The target, a nucleotidyltransferase substrate binding protein from a Bacillota bacterium: MDRLTERLQSAKRALTNLDEALTIEIPSALERDATIKRFELAFEAAWKAVKEYLWVHEGLDLASPKSVIRSCREIGLLSEEQTVTVLRMTDDRNLAVHTYNDALAEEIYSRIREHAILLNHWLKAIYRYF

The starting binder, a 120-residue nanobody (VHH): EVQLVESGGGLVQPGGSLRLSCAASGFTFSDYSMAWFRQAPGKEREFVAESLSESDIFYGASVVGRFTMSRDDSKNTVYLQMNSLRAEDTAVYYCAANLKESVSLHFAYWGQGTLVTVSS

Predicted starting complex, target first:
């Protein structure tokens, strides 16, 4: 199994775990925080898969999520509007990792379903089979 | 019963254009994300494009800039405008549908496909 395939599978598993958390209609604070953590993991797995795709298929060796996202715009994989949205998602992931208070957690949580949908579409752009 | 019926496939020369249609029935169209996939002989099925709404559309890396997907909720129909066709675009093209709220990579409903052949 090659490295790109392994990263795609890891991203699929992380997104599945996030989706399960998102089925909770009225989460407790613990469930909310777990959902935020699953978003962080899904984001990490997804951008690493896209990074590997860009290395294998475009010869680009990129070191950060935002450089990966901007390269996707440059090669046409993301529109300008989609790029802005993915960059904003990156900001939420960074906030989630570095800040822990209930008000911020609730704000980040309110956007996670939209993020999960976006992560799925970003992954689909490089995914050869379903 | 859910039905997805593709049409518009055929033989076209390299550099040419073709427009595919997919008529959907048996579900509330506006609740569903609609997608195009393709499968070339001996290859795995490949993502082509997906429309969550008339304005929110994603494309696969192999077709971006050449193909345009559109969706008409009033007619329960999606379209795929294929321009600058190449031999590697030869495949059976499938219409697929899944609930918009689902984040699954697997689509619930599939059409039977329409063959596109790009040959000189």
């Amino acid at each position: 199994m090659d490295r790109l395939t392994e990263r795609l599978q890891s991203a699929k598993r992380a997104l599945t775990n996030l989706d399960e958390a998102l089925t909770i209609e009225i989460p407790s604070a613990l469930e909310r925080d777990a959902t935020i953590k699953r978003f962080e993991l899904a984001f990490e797995a997804a951008w690493k898969a896209v990074k590997e795709y860009l290395w294998v298929h475009e010869g680009l060796d990129l070191a950060s999520p935002k450089s990966v996202i901007r390269s996707c715009r440059e090669i046409g994989l993301l529109s300008e509007e989609q790029t802005v949205t993915v960059l904003r998602m990156t900001d939420d992931r960074n906030l989630a990792v570095h800040t822990y208070n209930d008000a911020l957690a609730e704000e980040i949580y309110s956007r996670i379903r939209e993020h999960a949908i976006l992560l799925n579409h970003w992954l689909k752009a490089i995914y050869r089979y379903f | 019963e859910v039905q997805l019926v593709e049409s518009g496939g055929g033989l076209v020369q390299p550099g040419g254009s073709l427009r595919l249609s997919c008529a959907a029935s048996g579900f509330t169209f506006s609740d569903y994300s609609m997608a195009w996939f393709r499968q070339a002989p001996g290859k795995e099925r490949e993502f082509v494009a997906e429309s969550l709404s008339e304005s929110d559309i994603f494309y696969g890396a192999s077709v971006v800039g050449r193909f345009t997907m559109s969706r008409d909720d009033s007619k329960n129909t999606v379209y795929l405008q294929m321009n600058s066709l190449r031999a590697e675009d030869t495949a059976v093209y499938y219409c697929a549908a899944n609930l918009k709220e689902s984040v699954s990579l697997h689509f619930a409903y599939w059409g039977q496909g329409t063959l596109v052949t790009v040959s000189s």

The site centred on the target's C-terminal helix and tail, from Ala116 to Phe130, with neighbouring residues such as Lys12, Asp19 and Gln82. Numbering is sequential along each chain and follows no antibody scheme. All structures were computed and all outcomes were predicted by scoring them; nothing was measured.

In the starting model, CDR2 gathered around target His121. Binder Glu50 hydrogen-bonded to it and formed a salt bridge with target Lys124, while binder Leu52 and Phe58 lay against the histidine. CDR3 supplied nonpolar contacts through Val103 and Leu105, and framework residues Phe37, Glu44 and Phe47 met target Phe130, Tyr129 and Lys124, respectively. Each step was made from, and compared with, the best design so far, called the template.

Step 1 introduced F58L+L105F, and the variant underperformed in silico. In the template, binder Phe58 rested against target Gln82, Leu118 and His121, and binder Leu105 against target Lys12, Asn120 and Phe130. The variant could not be placed reliably, so its contacts were unknown, and this step could not assign the loss to either substitution.

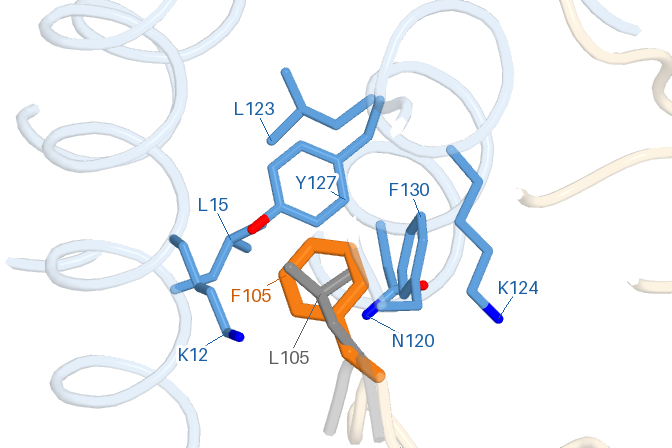
L105F is shown near target Lys12, Asn120 and Phe130, with the old side chain in gray, the new one in orange and target residues in blue. Only one of the repeated predictions is pictured each time, with dashes for its possible hydrogen bonds; the text goes by what most predictions agree on, which may be fewer bonds.

In step 2, S104V left predicted affinity about the same. Serine and valine at this CDR3 position both only grazed target Asp19 and Asn120, suggesting that the hydroxyl contributed little. Binder Glu46 gained contact with target Arg128 without evident benefit, and the template was kept.

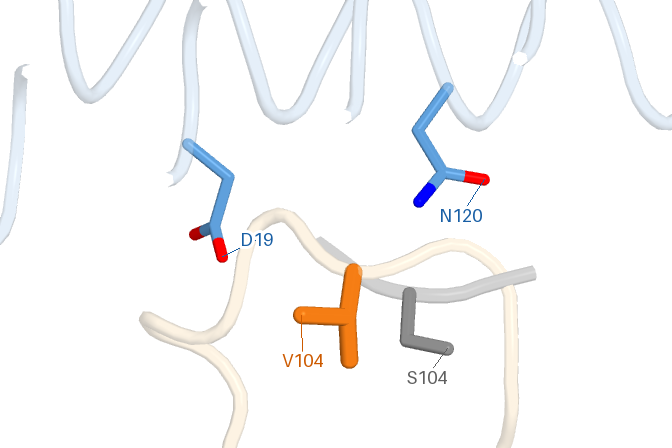
S104V is shown beside target Asp19 and Asn120.

Step 3, E50I+L52Y, was predicted to weaken binding. Isoleucine could supply neither the hydrogen bond from binder Glu50 to target His121 nor its salt bridge with target Lys124, and tyrosine added bulk where binder Leu52 had met the histidine. Either change could have been responsible, and no dependable binding geometry emerged.

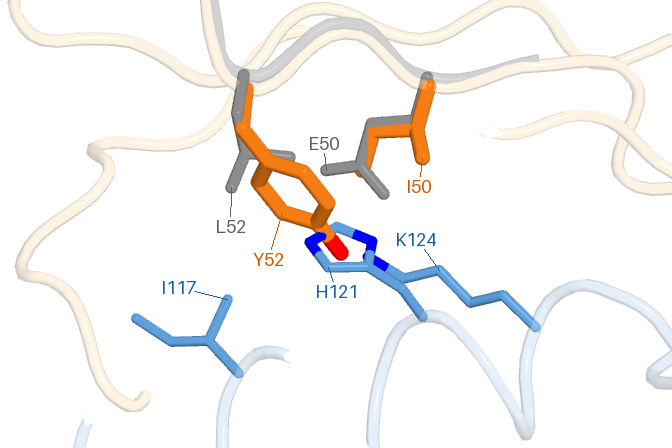
E50I+L52Y is overlaid on the template's pose, with target Ile117, His121 and Lys124.

With L52I in step 4, predicted affinity fell. The substitution preserved size and hydrophobicity but moved the side-chain branch closer to the backbone. The fit against target His121 may therefore depend on leucine's shape, although the variant's placement was too uncertain to confirm this.

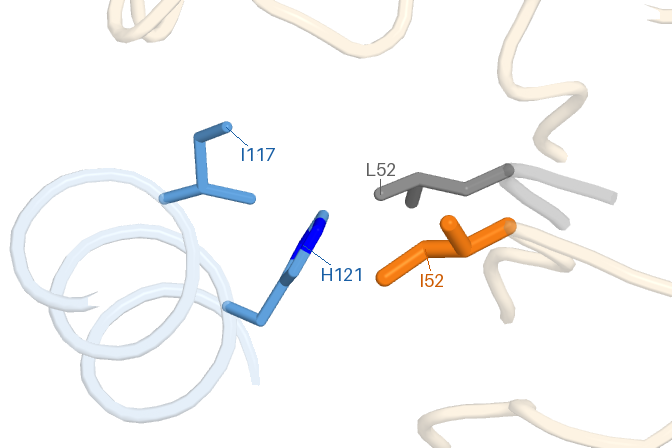
L52I appears with target Ile117 and His121.

Step 5 made F107W, which was inferior by the score. Phe107 in CDR3 had only brushed target Lys124, and the tryptophan variant gave no trustworthy complex. The larger ring may have been hard to accommodate, but the marginal original contact did not explain the loss.

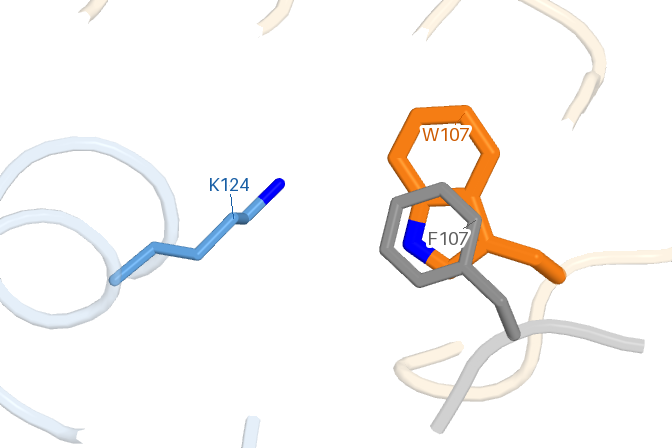
F107W is drawn next to target Lys124.

In step 6, L105W raised predicted affinity greatly. Tryptophan kept leucine's contacts with target Lys12 and Phe130, extended to Leu123, Lys124 and Tyr127, and hydrogen-bonded to Asn120. The indole probably suited this patch because it combines a broad nonpolar face with a hydrogen-bond donor.

Elsewhere, binder Arg45 gained a backbone-to-backbone hydrogen bond with target Phe130, and binder Glu46 gained packing and a salt bridge with target Arg128. Binder Val103 lost its backbone hydrogen bond to target Asn120. The variant became the template.

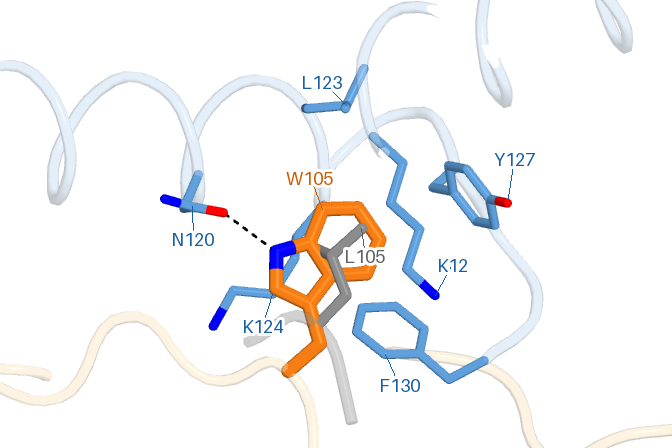
L105W is shown among target Lys12, Asn120, Leu123, Lys124, Tyr127 and Phe130.

Step 7, D56A, underperformed the new template by a wide margin in silico. Asp56 in CDR2 had hydrogen-bonded to target Gln82, which alanine's methyl group cannot do. Loss of that polar anchor was a plausible cause, although the variant had no reliable pose to inspect.

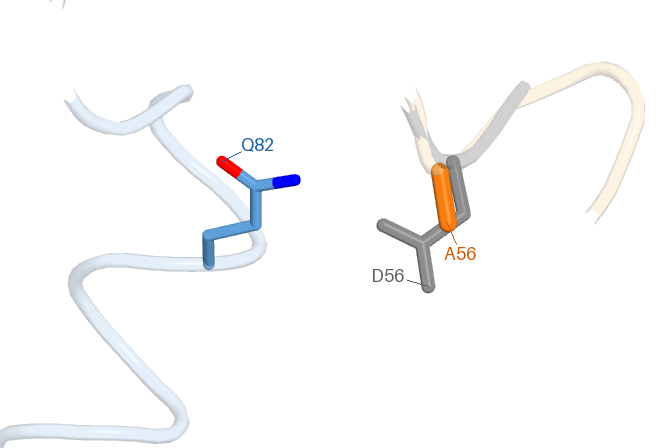
D56A is overlaid on the template's pose beside target Gln82.

With F58N in step 8, the modelled interface deteriorated sharply. Asparagine hydrogen-bonded to target Gln82 and still touched His121, but lacked phenylalanine's contact with Leu118. Backbone hydrogen bonds from binder Ile57 to target Gln82 and from binder Phe47 to target Arg128 also disappeared. A small polar group apparently could not replace the ring's packing surface.

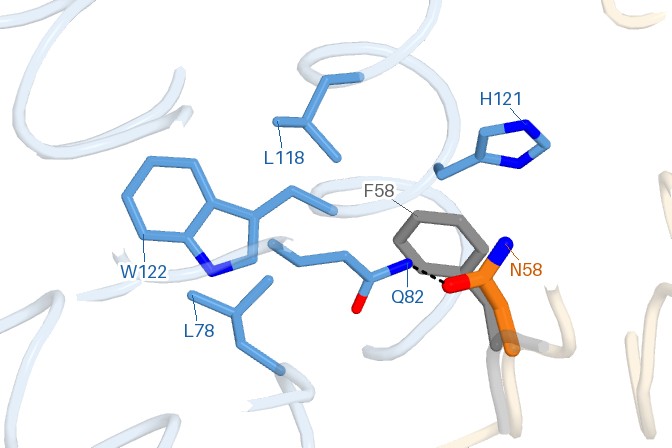
F58N appears with target Leu78, Gln82, Leu118, His121 and Trp122.

Step 9 introduced V103A, which was about level with the template by the score. Valine at this CDR3 position touched target Asp19, Ala116 and Ile117, whereas alanine reached only Ile117. The lost contacts seemed to matter little, but the substitution was not carried forward.

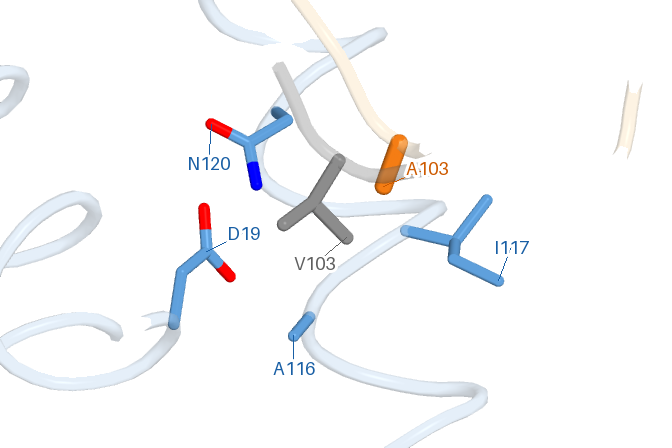
V103A is drawn with target Asp19, Ala116, Ile117 and Asn120.

In step 10, F58L was predicted to weaken binding severely. This substitution, now separated from its partner in step 1, again gave no credible placement. Leucine is hydrophobic but smaller and not flat, so the surface formed by target Gln82, Leu118 and His121 appeared to need more than nonpolar character.

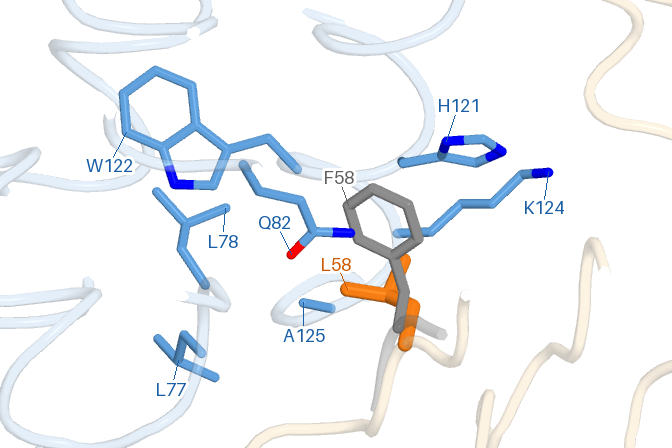
F58L is shown with nearby target residues, including Leu78, Gln82, His121 and Trp122.

Step 11, I57F, was inferior by the score. This CDR2 position bonded to target Gln82 through its backbone, and phenylalanine kept that bond without adding a contact. Binder Glu46 lost contact with target Tyr129, and binder Phe47 lost its backbone bond to target Arg128. The extra bulk may have shifted the binder, though the cause remained unclear.

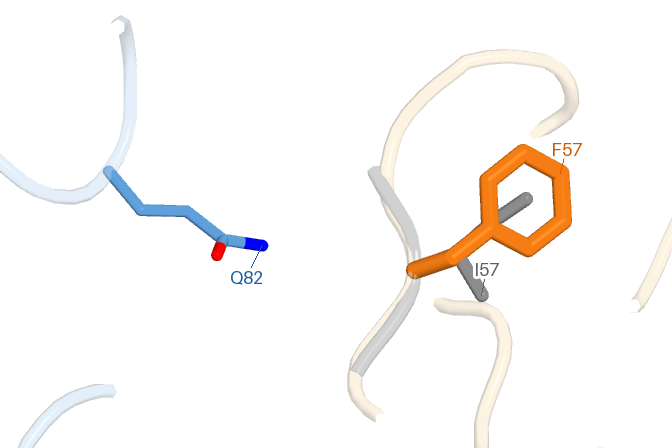
I57F appears beside target Gln82.

Step 12 combined E101Y+F107Y, and the modelled interface improved. In CDR3, Glu101 had scarcely reached target Ile117, whereas Tyr101 packed against it, plausibly because a ring suits a nonpolar neighbour better than a carboxylate does. Binder Tyr107, with its added hydroxyl, turned a glancing contact with target Lys124 into a hydrogen bond.

The gain came despite lost packing between binder Glu46 and target Arg128 and Tyr129, and a lost backbone bond between binder Phe47 and target Arg128. Neither substitution was tested alone, and both entered the template.

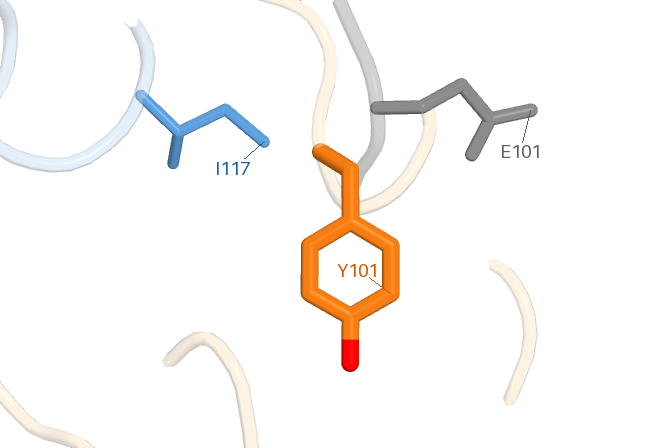
E101Y is shown next to target Ile117.

In step 13, E54D produced no appreciable change in predicted affinity. Neither acidic side chain made a lasting target contact from this CDR2 position, consistent with shortening it having little effect. The template retained Glu54.

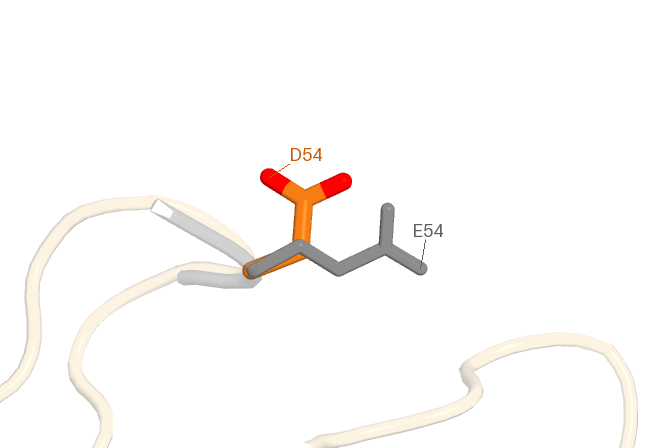
E54D is shown with no target residue near enough to draw.

Step 14, Y59N, outperformed the template in silico. Both residues at this CDR2 position only skimmed target Leu77 and Ala125, so direct contacts did not explain the gain. Elsewhere, binder Glu46 regained packing against target Arg128 and Tyr129, while binder Arg38 came close to target Arg128, a potentially repulsive pairing. Asn59 was carried forward.

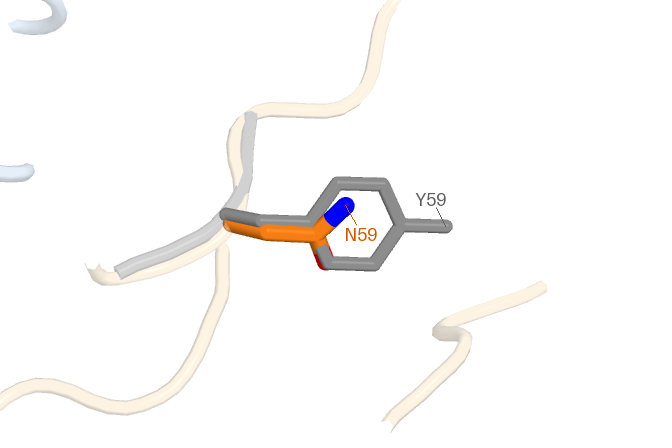
Y59N is shown without target residues, none being close enough to include.

With I57L+F58I in step 15, predicted affinity fell steeply. Binder Leu57 kept the backbone bond to target Gln82. Binder Ile58 touched target His121 and Ala125 but lacked the ring's contacts with Gln82 and Leu118, and binder Glu50 lost its hydrogen bond to target His121. The result resembled earlier replacements of Phe58, although a contribution from I57L could not be excluded.

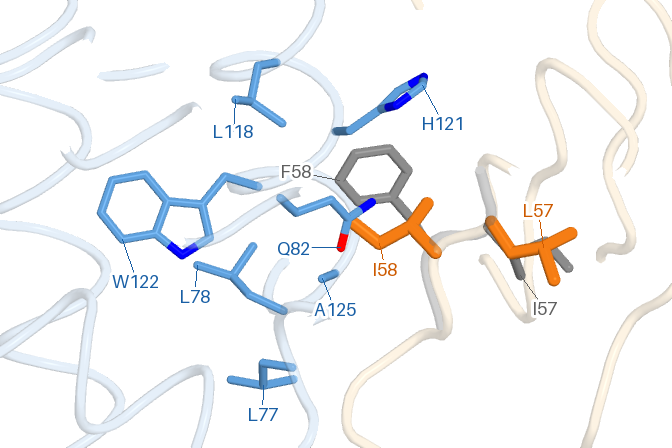
I57L+F58I is drawn with target residues including Gln82, Leu118, His121 and Ala125.

Step 16 introduced D56E+Y107H, which was far inferior by the score. Binder Glu56 kept aspartate's charge but lost the hydrogen bond to target Gln82, perhaps because it was too long. Binder His107, shorter than tyrosine, lost the hydrogen bond to target Lys124. Only faint contacts remained at both positions, and their shares of the loss could not be separated.

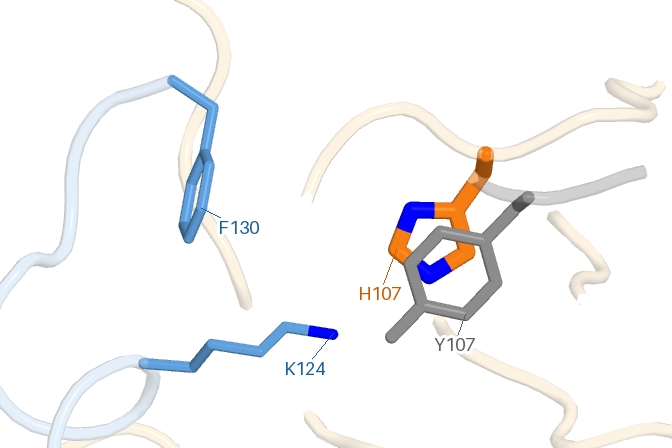
Y107H appears with target Lys124 and Phe130.

In step 17, F58V made the modelled interface deteriorate markedly. Like isoleucine, valine touched target His121 and Ala125 while giving up Gln82 and Leu118. Binder Glu50 lost both its hydrogen bond and its packing with target His121, suggesting that the phenylalanine ring also helped to position neighbouring contacts. The template was unchanged.

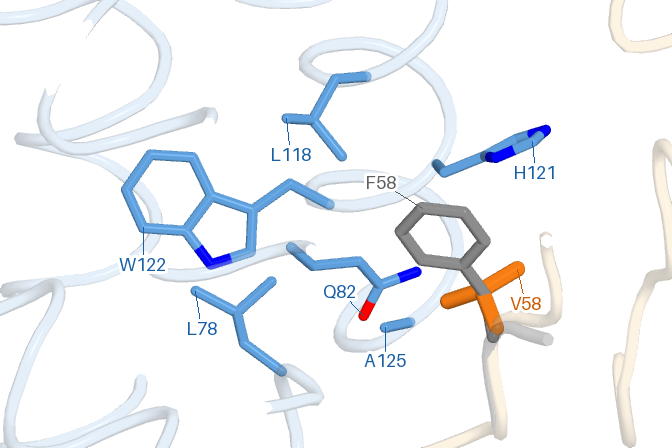
F58V is shown among target Leu78, Gln82, Leu118, His121, Trp122 and Ala125.

The best design overall was the template from step 14, carrying Y59N+E101Y+L105W+F107Y: EVQLVESGGGLVQPGGSLRLSCAASGFTFSDYSMAWFRQAPGKEREFVAESLSESDIFNGASVVGRFTMSRDDSKNTVYLQMNSLRAEDTAVYYCAANLKYSVSWHYAYWGQGTLVTVSS

It was far superior to the starting design by the score, and its interface was predicted with confidence.

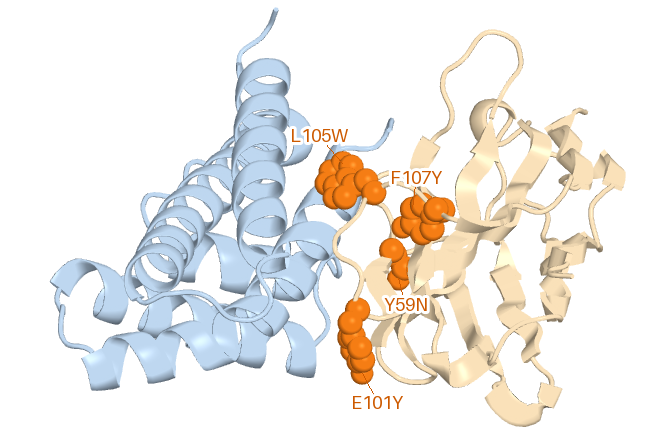
The whole final complex is shown with the target in pale blue, the binder in pale orange and the side chains that differ from the start as orange spheres.

Taken together, the predictions favored aromatic CDR3 side chains along the target's C-terminal helix. The clearest case was tryptophan at binder position 105, covering target Lys12, Leu123, Lys124, Tyr127 and Phe130 and bonding to Asn120. Tyrosines at binder positions 101 and 107 were favored as a pair, facing target Ile117 and Lys124. The binder's framework held the target's tail, partly through backbone bonds, but was never varied.

In CDR2, the predictions favored keeping Phe58 against target Gln82, Leu118 and His121, the short acidic Asp56 for bonding to target Gln82, and Leu52 beside target His121. Binder Glu50 appeared well matched to target His121 and Lys124, although it was changed only in combination. Asparagine was preferred to tyrosine at binder position 59 for reasons the contacts left open.

The binder substitutions to avoid, by these predictions, were smaller aliphatic or polar residues at 58, alanine at 56, isoleucine at 52, phenylalanine at 57 and tryptophan at 107. Positions 54, 103 and 104 tolerated the modest changes tried, with no predicted gain.